# Mutating a minibinder against a DUF2442 protein

The target was a DUF2442 domain-containing protein from Sphingomonadaceae.

Target sequence: MGNAPSPLSAHFDEHNLWVELIDGRTLGVPLTWFPRLLHASESDRLAFFLSRDGIHWDELDEDISVEGLLSVSLHRPFT

Starting binder: MPKSKRERYEEIGREIFSRYGVPEEDQEELIEIILKLTPGAKEERVREKYEVFGQLYYEAVRARAA

Backbone model:
């Protein structure tokens, strides 16, 4: 069962996607992990919707789970 | 028992990451992260992510060697 906290909001800066969670944490992920987001127009990047489990861009066909974002902080494969 | 979707996607990840020179130990870590990042993704999207992360790994190794 999905036990990760739900996303509440998301925003972008030059290098990252930032996701605010219902439990008060904010998670960051590099845009280079998601070329569809990296190369998208600002309007396409902002055209997402949130589900209980993640963030979804129908126009870009991209989906990101909160559980995955939390898992990536534990592994650090590119550090 | 038939091979699960998870097992099949793991095999695909090992094949792709081997092409980018990712060591077996790192392959397993990357596969787990990717499958958690986009659960329920169709095979085409999962393959795309493996290629992206494989290329990122390859570029990181080249940058350190430069």
């Amino acid at each position: 069962m999905g036990n990760a906290p739900s996303p509440l909001s998301a925003h972008f800066d030059e290098h990252n996607l930032w996701v605010e969670l219902i439990d008060g944490r904010t998670l960051g992920v590099p845009l280079t992990w998601f070329p569809r987001l990296l190369h998208a127009s600002e309007s396409d990047r902002l055209a997402f919707f949130l589900s209980r489990d993640g963030i979804h861009w129908d126009e870009l066909d991209e989906d990101i789970s909160v559980e995955g974002l939390l898992s990536v902080s534990l592994h650090r494969p590119f550090t | 028992m038939p091979k699960s979707k998870r097992e099949r996607y793991e095999e695909i990840g090992r094949e792709i990451f081997s092409r980018y020179g990712v060591p077996e130990e790192d392959q397993e870590e990357l596969i787990e992260i990717i499958l958690k990042l986009t659960p329920g993704a169709k095979e085409e999207r999962v393959r795309e992510k493996y290629e992206v992360f494989g290329q990122l790994y390859y570029e990181a190794v080249r940058a350190r060697a430069a």

All the structures and effects here came from computation, and none was measured by experiment.

## 1. E29R

We begin with Glu29, in the binder's second helix, which packed against target His75. The predicted call on E29R was enhanced binding, making this the running best. Arginine still lay against His75, while binder Tyr57 picked up target Phe78 and binder Ile33 and Lys49 lost some packing. Shedding a negative charge may have suited this acidic target.

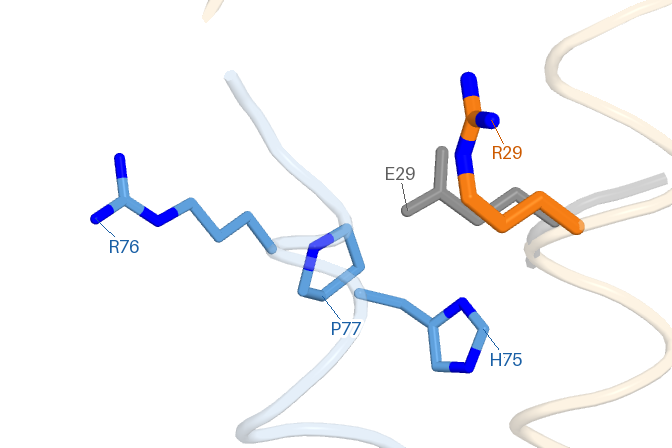
E29R beside target His75, Arg76 and Pro77, with the old side chain gray, the new one orange and the target blue. In every panel, a dashed line is a polar contact in that particular model; only those that persist from model to model count as bonds in the text.

## 2. L37I, R45H, F53Y and L56H

Binder Leu37 sat among target Phe34, Gly68, Leu69 and Val72, with a backbone hydrogen bond to Ser65. In the third helix, Arg45 formed a salt bridge with target Asp61, while Phe53 and Leu56 covered target Trp33 and Phe78. This variant showed a large loss in predicted affinity, and no reliable complex emerged. Adding polar groups to a hydrophobic patch may have hurt, but no single mutation could be blamed.

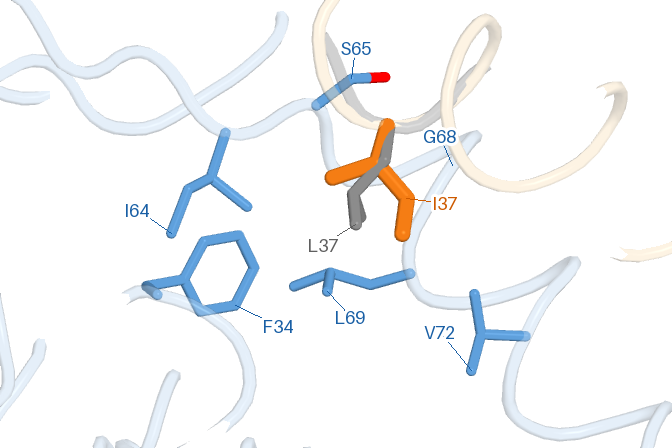
L37I with target Phe34, Ser65, Gly68, Leu69 and Val72.

## 3. L37I, E48Q and F53L

Here binder Leu37 and Phe53 changed alongside Glu48, the salt-bridge partner of target Arg36. With these mutations, predicted recognition deteriorated sharply, and the binder could not be placed with confidence. Losing a charge pair and an aromatic ring together was a plausible cause.

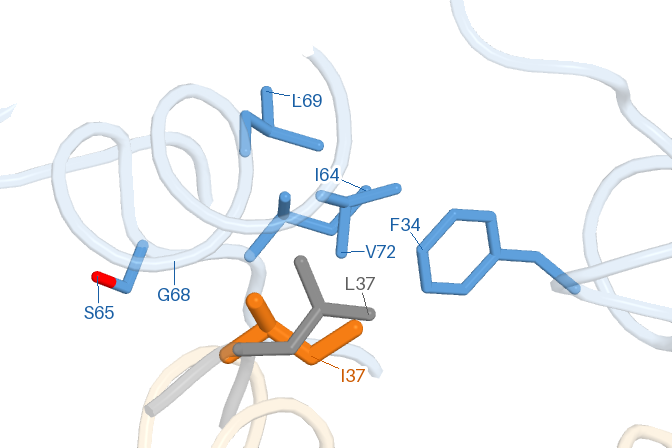
L37I amid target Phe34, Gly68, Leu69 and Val72.

## 4. R45K

Binder Arg45 paired with target Asp61 but also pressed against the like-charged Arg36. When lysine was introduced, modelled binding weakened. Yet Lys45 formed salt bridges with target Asp61 and Asp63 and hydrogen-bonded to the Asp61 backbone. The contacts did not explain the loss.

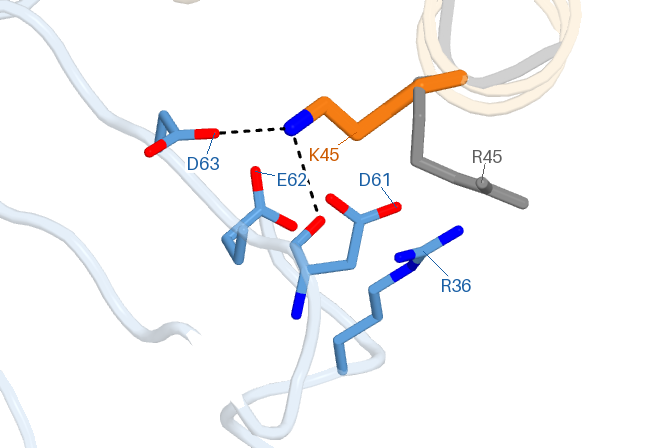
R45K with target Arg36, Asp61, Glu62 and Asp63.

## 5. R29T

Back at position 29, the binder's arginine rested on target His75. Judged against the running best, R29T conferred essentially no change in predicted binding, and arginine stayed. Threonine also touched His75, suggesting that the earlier gain owed more to removing glutamate than to adding a positive charge.

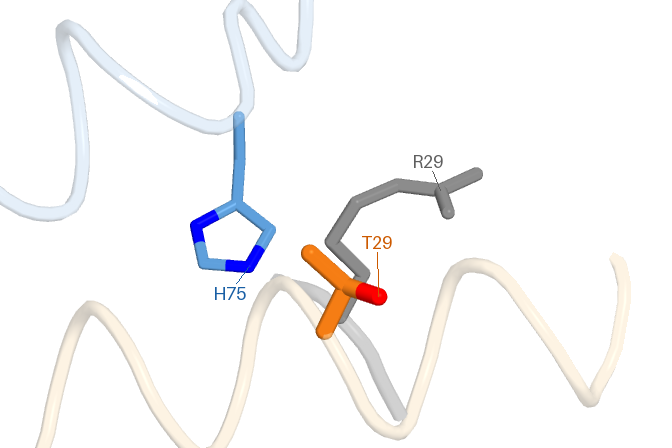
R29T next to target His75.

## 6. I33Q, L37F and F53Q

Binder Ile33 only grazed target Ser71, Val72, His75 and Pro77, whereas Leu37 and Phe53 made firm hydrophobic contacts. For these mutations together, the prediction was greatly reduced binding, with no dependable placement. The glutamines removed nonpolar surface and phenylalanine may have crowded the leucine's site, but these effects could not be separated.

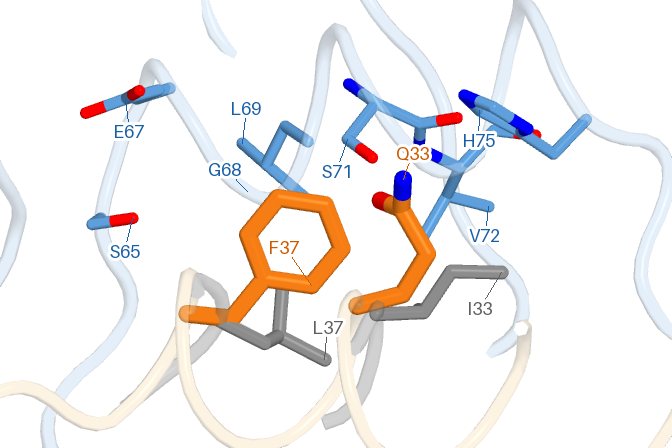
L37F and I33Q, overlaid on the earlier pose, near target Gly68, Leu69, Val72 and His75.

## 7. L37I, L56W and R64H

Besides Leu37, this design changed binder Leu56, which packed on target Thr32, Trp33 and Phe78, and Arg64, which brushed target Thr79. The variant suffered a large loss in computed affinity. Ile37 kept the leucine's contacts, but Trp56 merely skimmed target Trp33 and His64 had no stable partner. Binder Leu30 also lost target Pro77, and Phe53 lost Phe78. The bulky tryptophan may have disturbed packing around the target's tail.

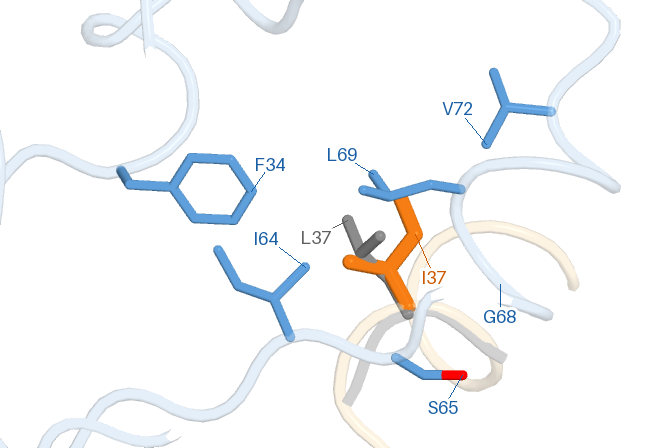
L37I with target Phe34, Ile64, Ser65, Gly68, Leu69 and Val72.

## 8. I33A, K36G and F53W

Binder Ile33 made only glancing contacts, Lys36 had a backbone hydrogen bond to target Ser65, and Phe53 lay on target Trp33 and Phe78. With all three mutated, predicted recognition improved greatly, giving a new running best.

Trp53 packed on target Trp33, Pro77 and Phe78 and hydrogen-bonded to the Trp33 backbone. Ala33 settled on target Pro77, while Gly36 only brushed Ser65 and Gly68. Tryptophan offers a broad ring and an NH donor that phenylalanine lacks, and the smaller residues may have let the helix sit closer. The credit, though, belonged to the set.

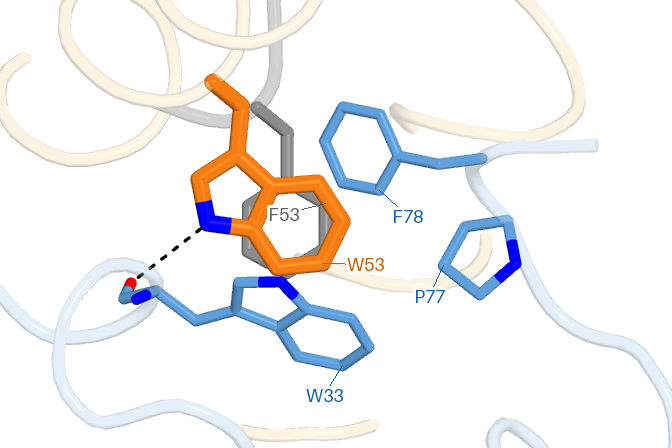
F53W with target Trp33, Pro77 and Phe78.

## 9. G40R

Gly40, in the loop between the binder's second and third helices, had no consistent target contact. With arginine introduced, modelled binding stayed about the same, and the mutation was set aside. Arg40 only grazed target Asp53 and His56, probably too loosely to matter.

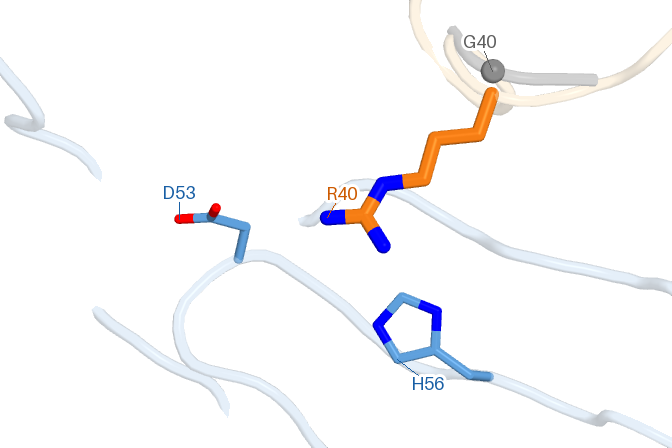
G40R near target Asp53 and His56.

## 10. E48R

This mutation reversed the charge of binder Glu48, which paired with target Arg36. Against the running best, E48R conferred much diminished predicted binding. The binder adopted a different pose, with Arg48 forming salt bridges to target Asp61 and Glu62 while lying close to Arg36. Turning attraction into repulsion probably cost more than the new pairs returned. Even an acidic target can need a negative charge in the right place.

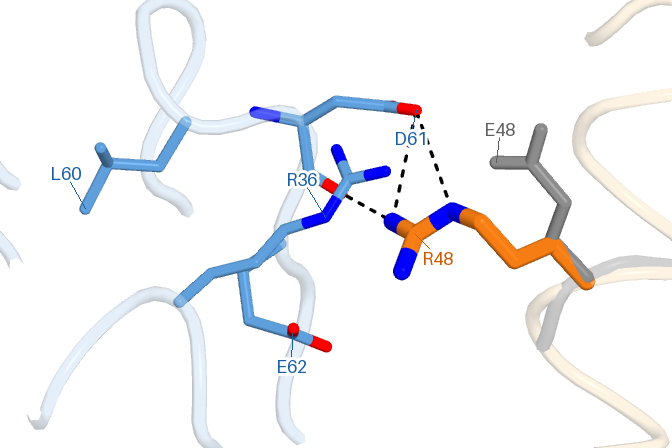
E48R, with the old binder overlaid on the new pose, beside target Arg36, Leu60, Asp61 and Glu62.

## 11. L37H, R45M, K49E and L56Y

Binder Leu37 and Leu56 held hydrophobic contacts, while Arg45 and Lys49 paired with target Asp61 and Glu62, respectively. The predicted call on this set was severely reduced binding, and no trustworthy pose was found. Likely contributors were a polar ring at the hydrophobic site and a glutamate facing target Glu62, though neither was tested alone.

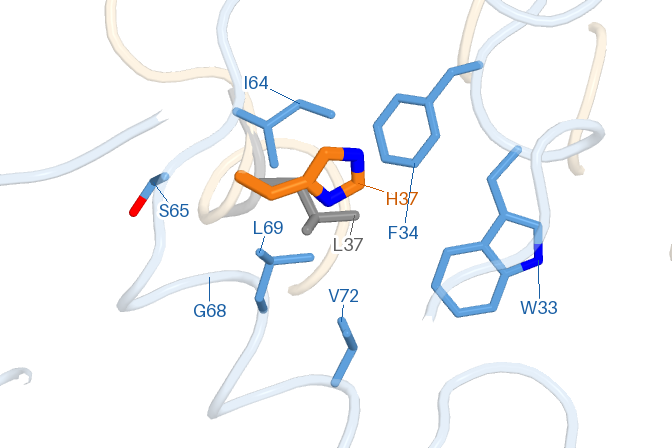
L37H, overlaid on the earlier pose, among target Trp33, Phe34, Leu69 and Val72.

## 12. G40R, R45N and Y50H

Binder Gly40 and Tyr50 had no lasting target contacts, and Arg45 still sat against target Arg36 and Asp61. This variant showed no real change in predicted affinity and was not kept. Asn45 hydrogen-bonded to target Glu62 and the Asp61 backbone, Arg40 reached Asp63, and His50 found no partner. Those gains may have been offset by the lost salt bridge and reduced packing on target Pro77 and Thr32.

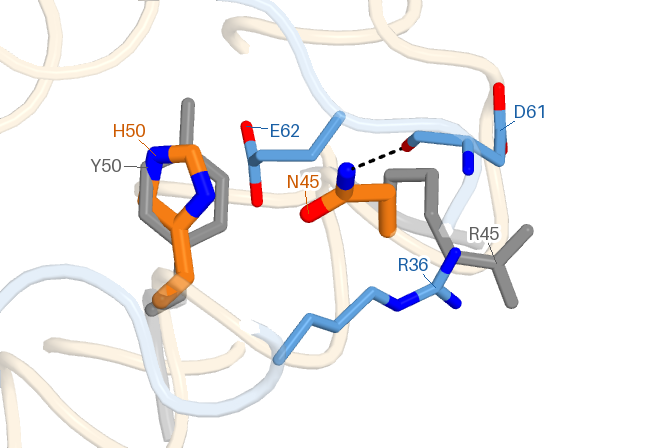
R45N and Y50H, with target Arg36, Asp61 and Glu62.

## 13. R29I, L37Y and P39L

By now binder Arg29 hydrogen-bonded to the backbone of target Pro77, Leu37 occupied its hydrophobic site, and the loop's Pro39 rested on target Ser65. With these mutations made, predicted recognition deteriorated badly. The pose shifted: Tyr37 moved to target His56 and Asp63, Ile29 met Glu67, and Leu39 lost contact. Binder Trp53 also left target Trp33. Perhaps tyrosine did not fit, or the loop needed proline's rigidity.

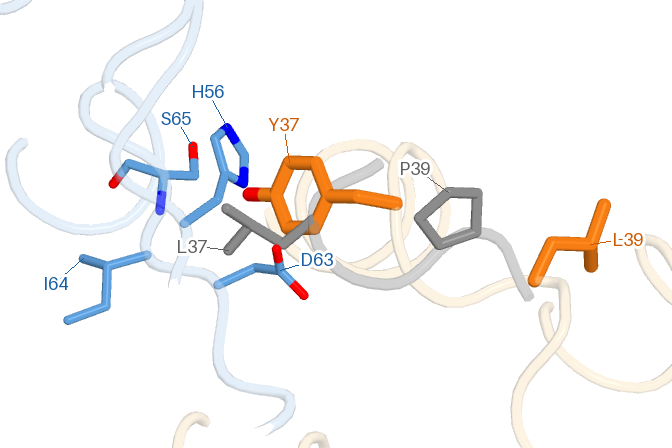
L37Y and P39L, with the old binder overlaid on the new pose, near target His56, Asp63, Ile64 and Ser65.

## 14. L30F, G40R, R45N and V52A

The mutations at 40 and 45 returned, joined by changes to binder Leu30, on target Pro77 and Phe78, and Val52, on target Pro35. With all four introduced, modelled binding improved, and this became the running best.

Phe30 and Ala52 kept their predecessors' partners, and binder Thr38 gained target Phe34. Arg40 formed a salt bridge with target Asp63, and Asn45 repeated its hydrogen bonds. Since G40R and R45N had brought no gain alongside Y50H, better packing from Phe30 or Ala52 may have mattered, but neither was isolated.

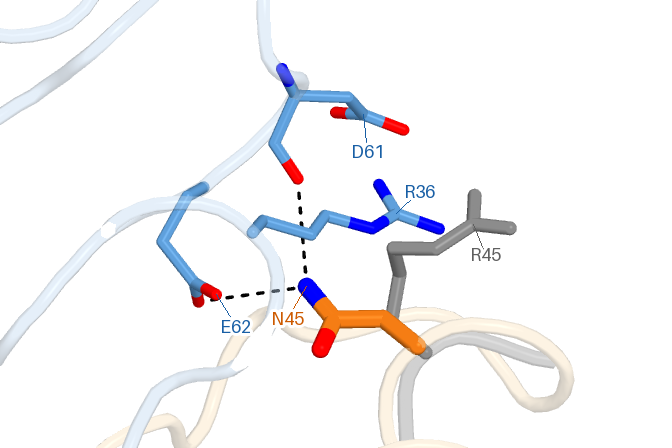
R45N with target Arg36, Asp61 and Glu62.

## 15. L37W

Here Leu37 changed alone, from its seat among target Trp33, Phe34, Gly68, Leu69 and Val72. Judged against the running best, L37W conferred diminished predicted binding. Tryptophan reached target Leu74 and hydrogen-bonded to the Gly68 and Val72 backbones, but gave up packing on Phe34 and Val72. Binder Arg29 and Ala33 also lost target Pro77. The large ring probably fitted less snugly and nudged the helix.

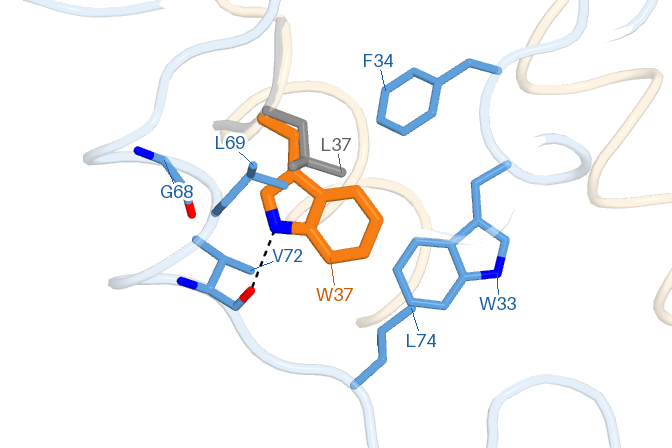
L37W with target Trp33, Phe34, Gly68, Leu69, Val72 and Leu74.

## 16. F30G, K42Y and W53K

Binder Phe30 and Trp53 both packed on target Pro77 and Phe78, with Trp53 also engaging Trp33, while the loop's Lys42 paired with target Asp61. For these mutations, the prediction was a large drop in binding. Gly30 scarcely reached Phe78, and Lys53 touched Trp33 and Phe78 without the hydrogen bond. Tyr42 traded its salt bridge for hydrogen bonds to target Arg36 and Asp61. Stripping the rings from the hydrophobic patch was the likeliest cause.

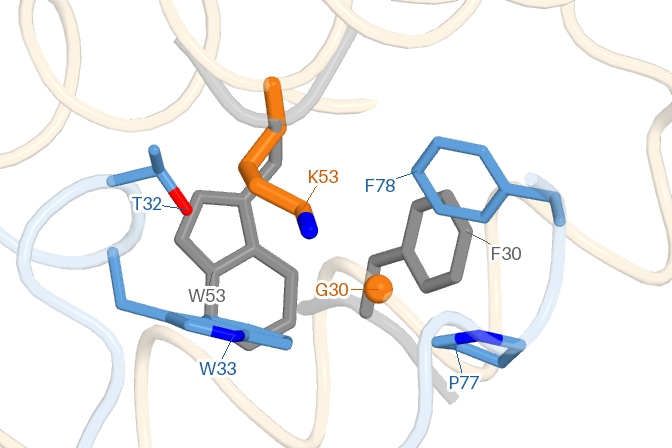
W53K and F30G with target Thr32, Trp33, Pro77 and Phe78.

## What this target wants

Design 14 was the best overall, with a confidently modelled interface and far better predicted binding than the start. It carried E29R, L30F, I33A, K36G, G40R, R45N, V52A and F53W.

Final binder: MPKSKRERYEEIGREIFSRYGVPEEDQERFIEAILGLTPRAKEENVREKYEAWGQLYYEAVRARAA

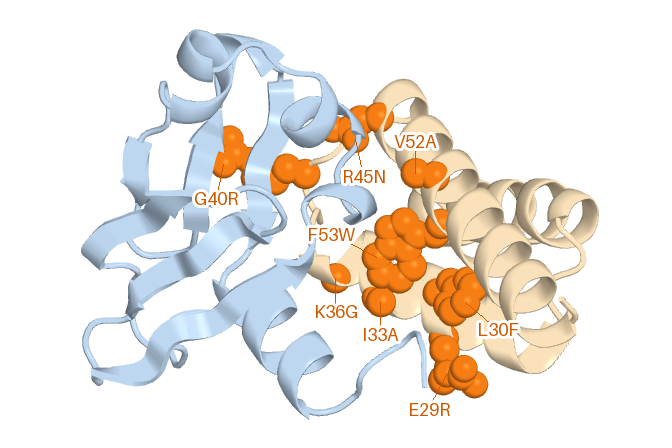
The final complex, with the target pale blue, the binder pale orange and the mutated side chains as orange spheres.

The predictions favored a hydrophobic center. Leucine at binder position 37 fitted among target Trp33, Phe34, Gly68, Leu69 and Val72, with its backbone bonded to Ser65. Every design replacing it fared worse, although only tryptophan was tried alone. Around target Trp33, Pro77 and Phe78, the favored combination was binder Trp53, Phe30 and Leu56, with small residues at 33, 36 and 52.

At the polar edge, the predictions favored matching charges locally: binder Glu48 facing target Arg36, and Arg40, Lys42 and Lys49 facing Asp63, Asp61 and Glu62, respectively. Position 45 accommodated arginine or asparagine, and position 29 did better with arginine or threonine than with glutamate.

They argued against a positive charge at 48, lysine at 45, extra bulk at 37, and combinations that put polar or oversized residues into the hydrophobic patch. New salt bridges and hydrogen bonds alone were no guarantee of better predicted binding.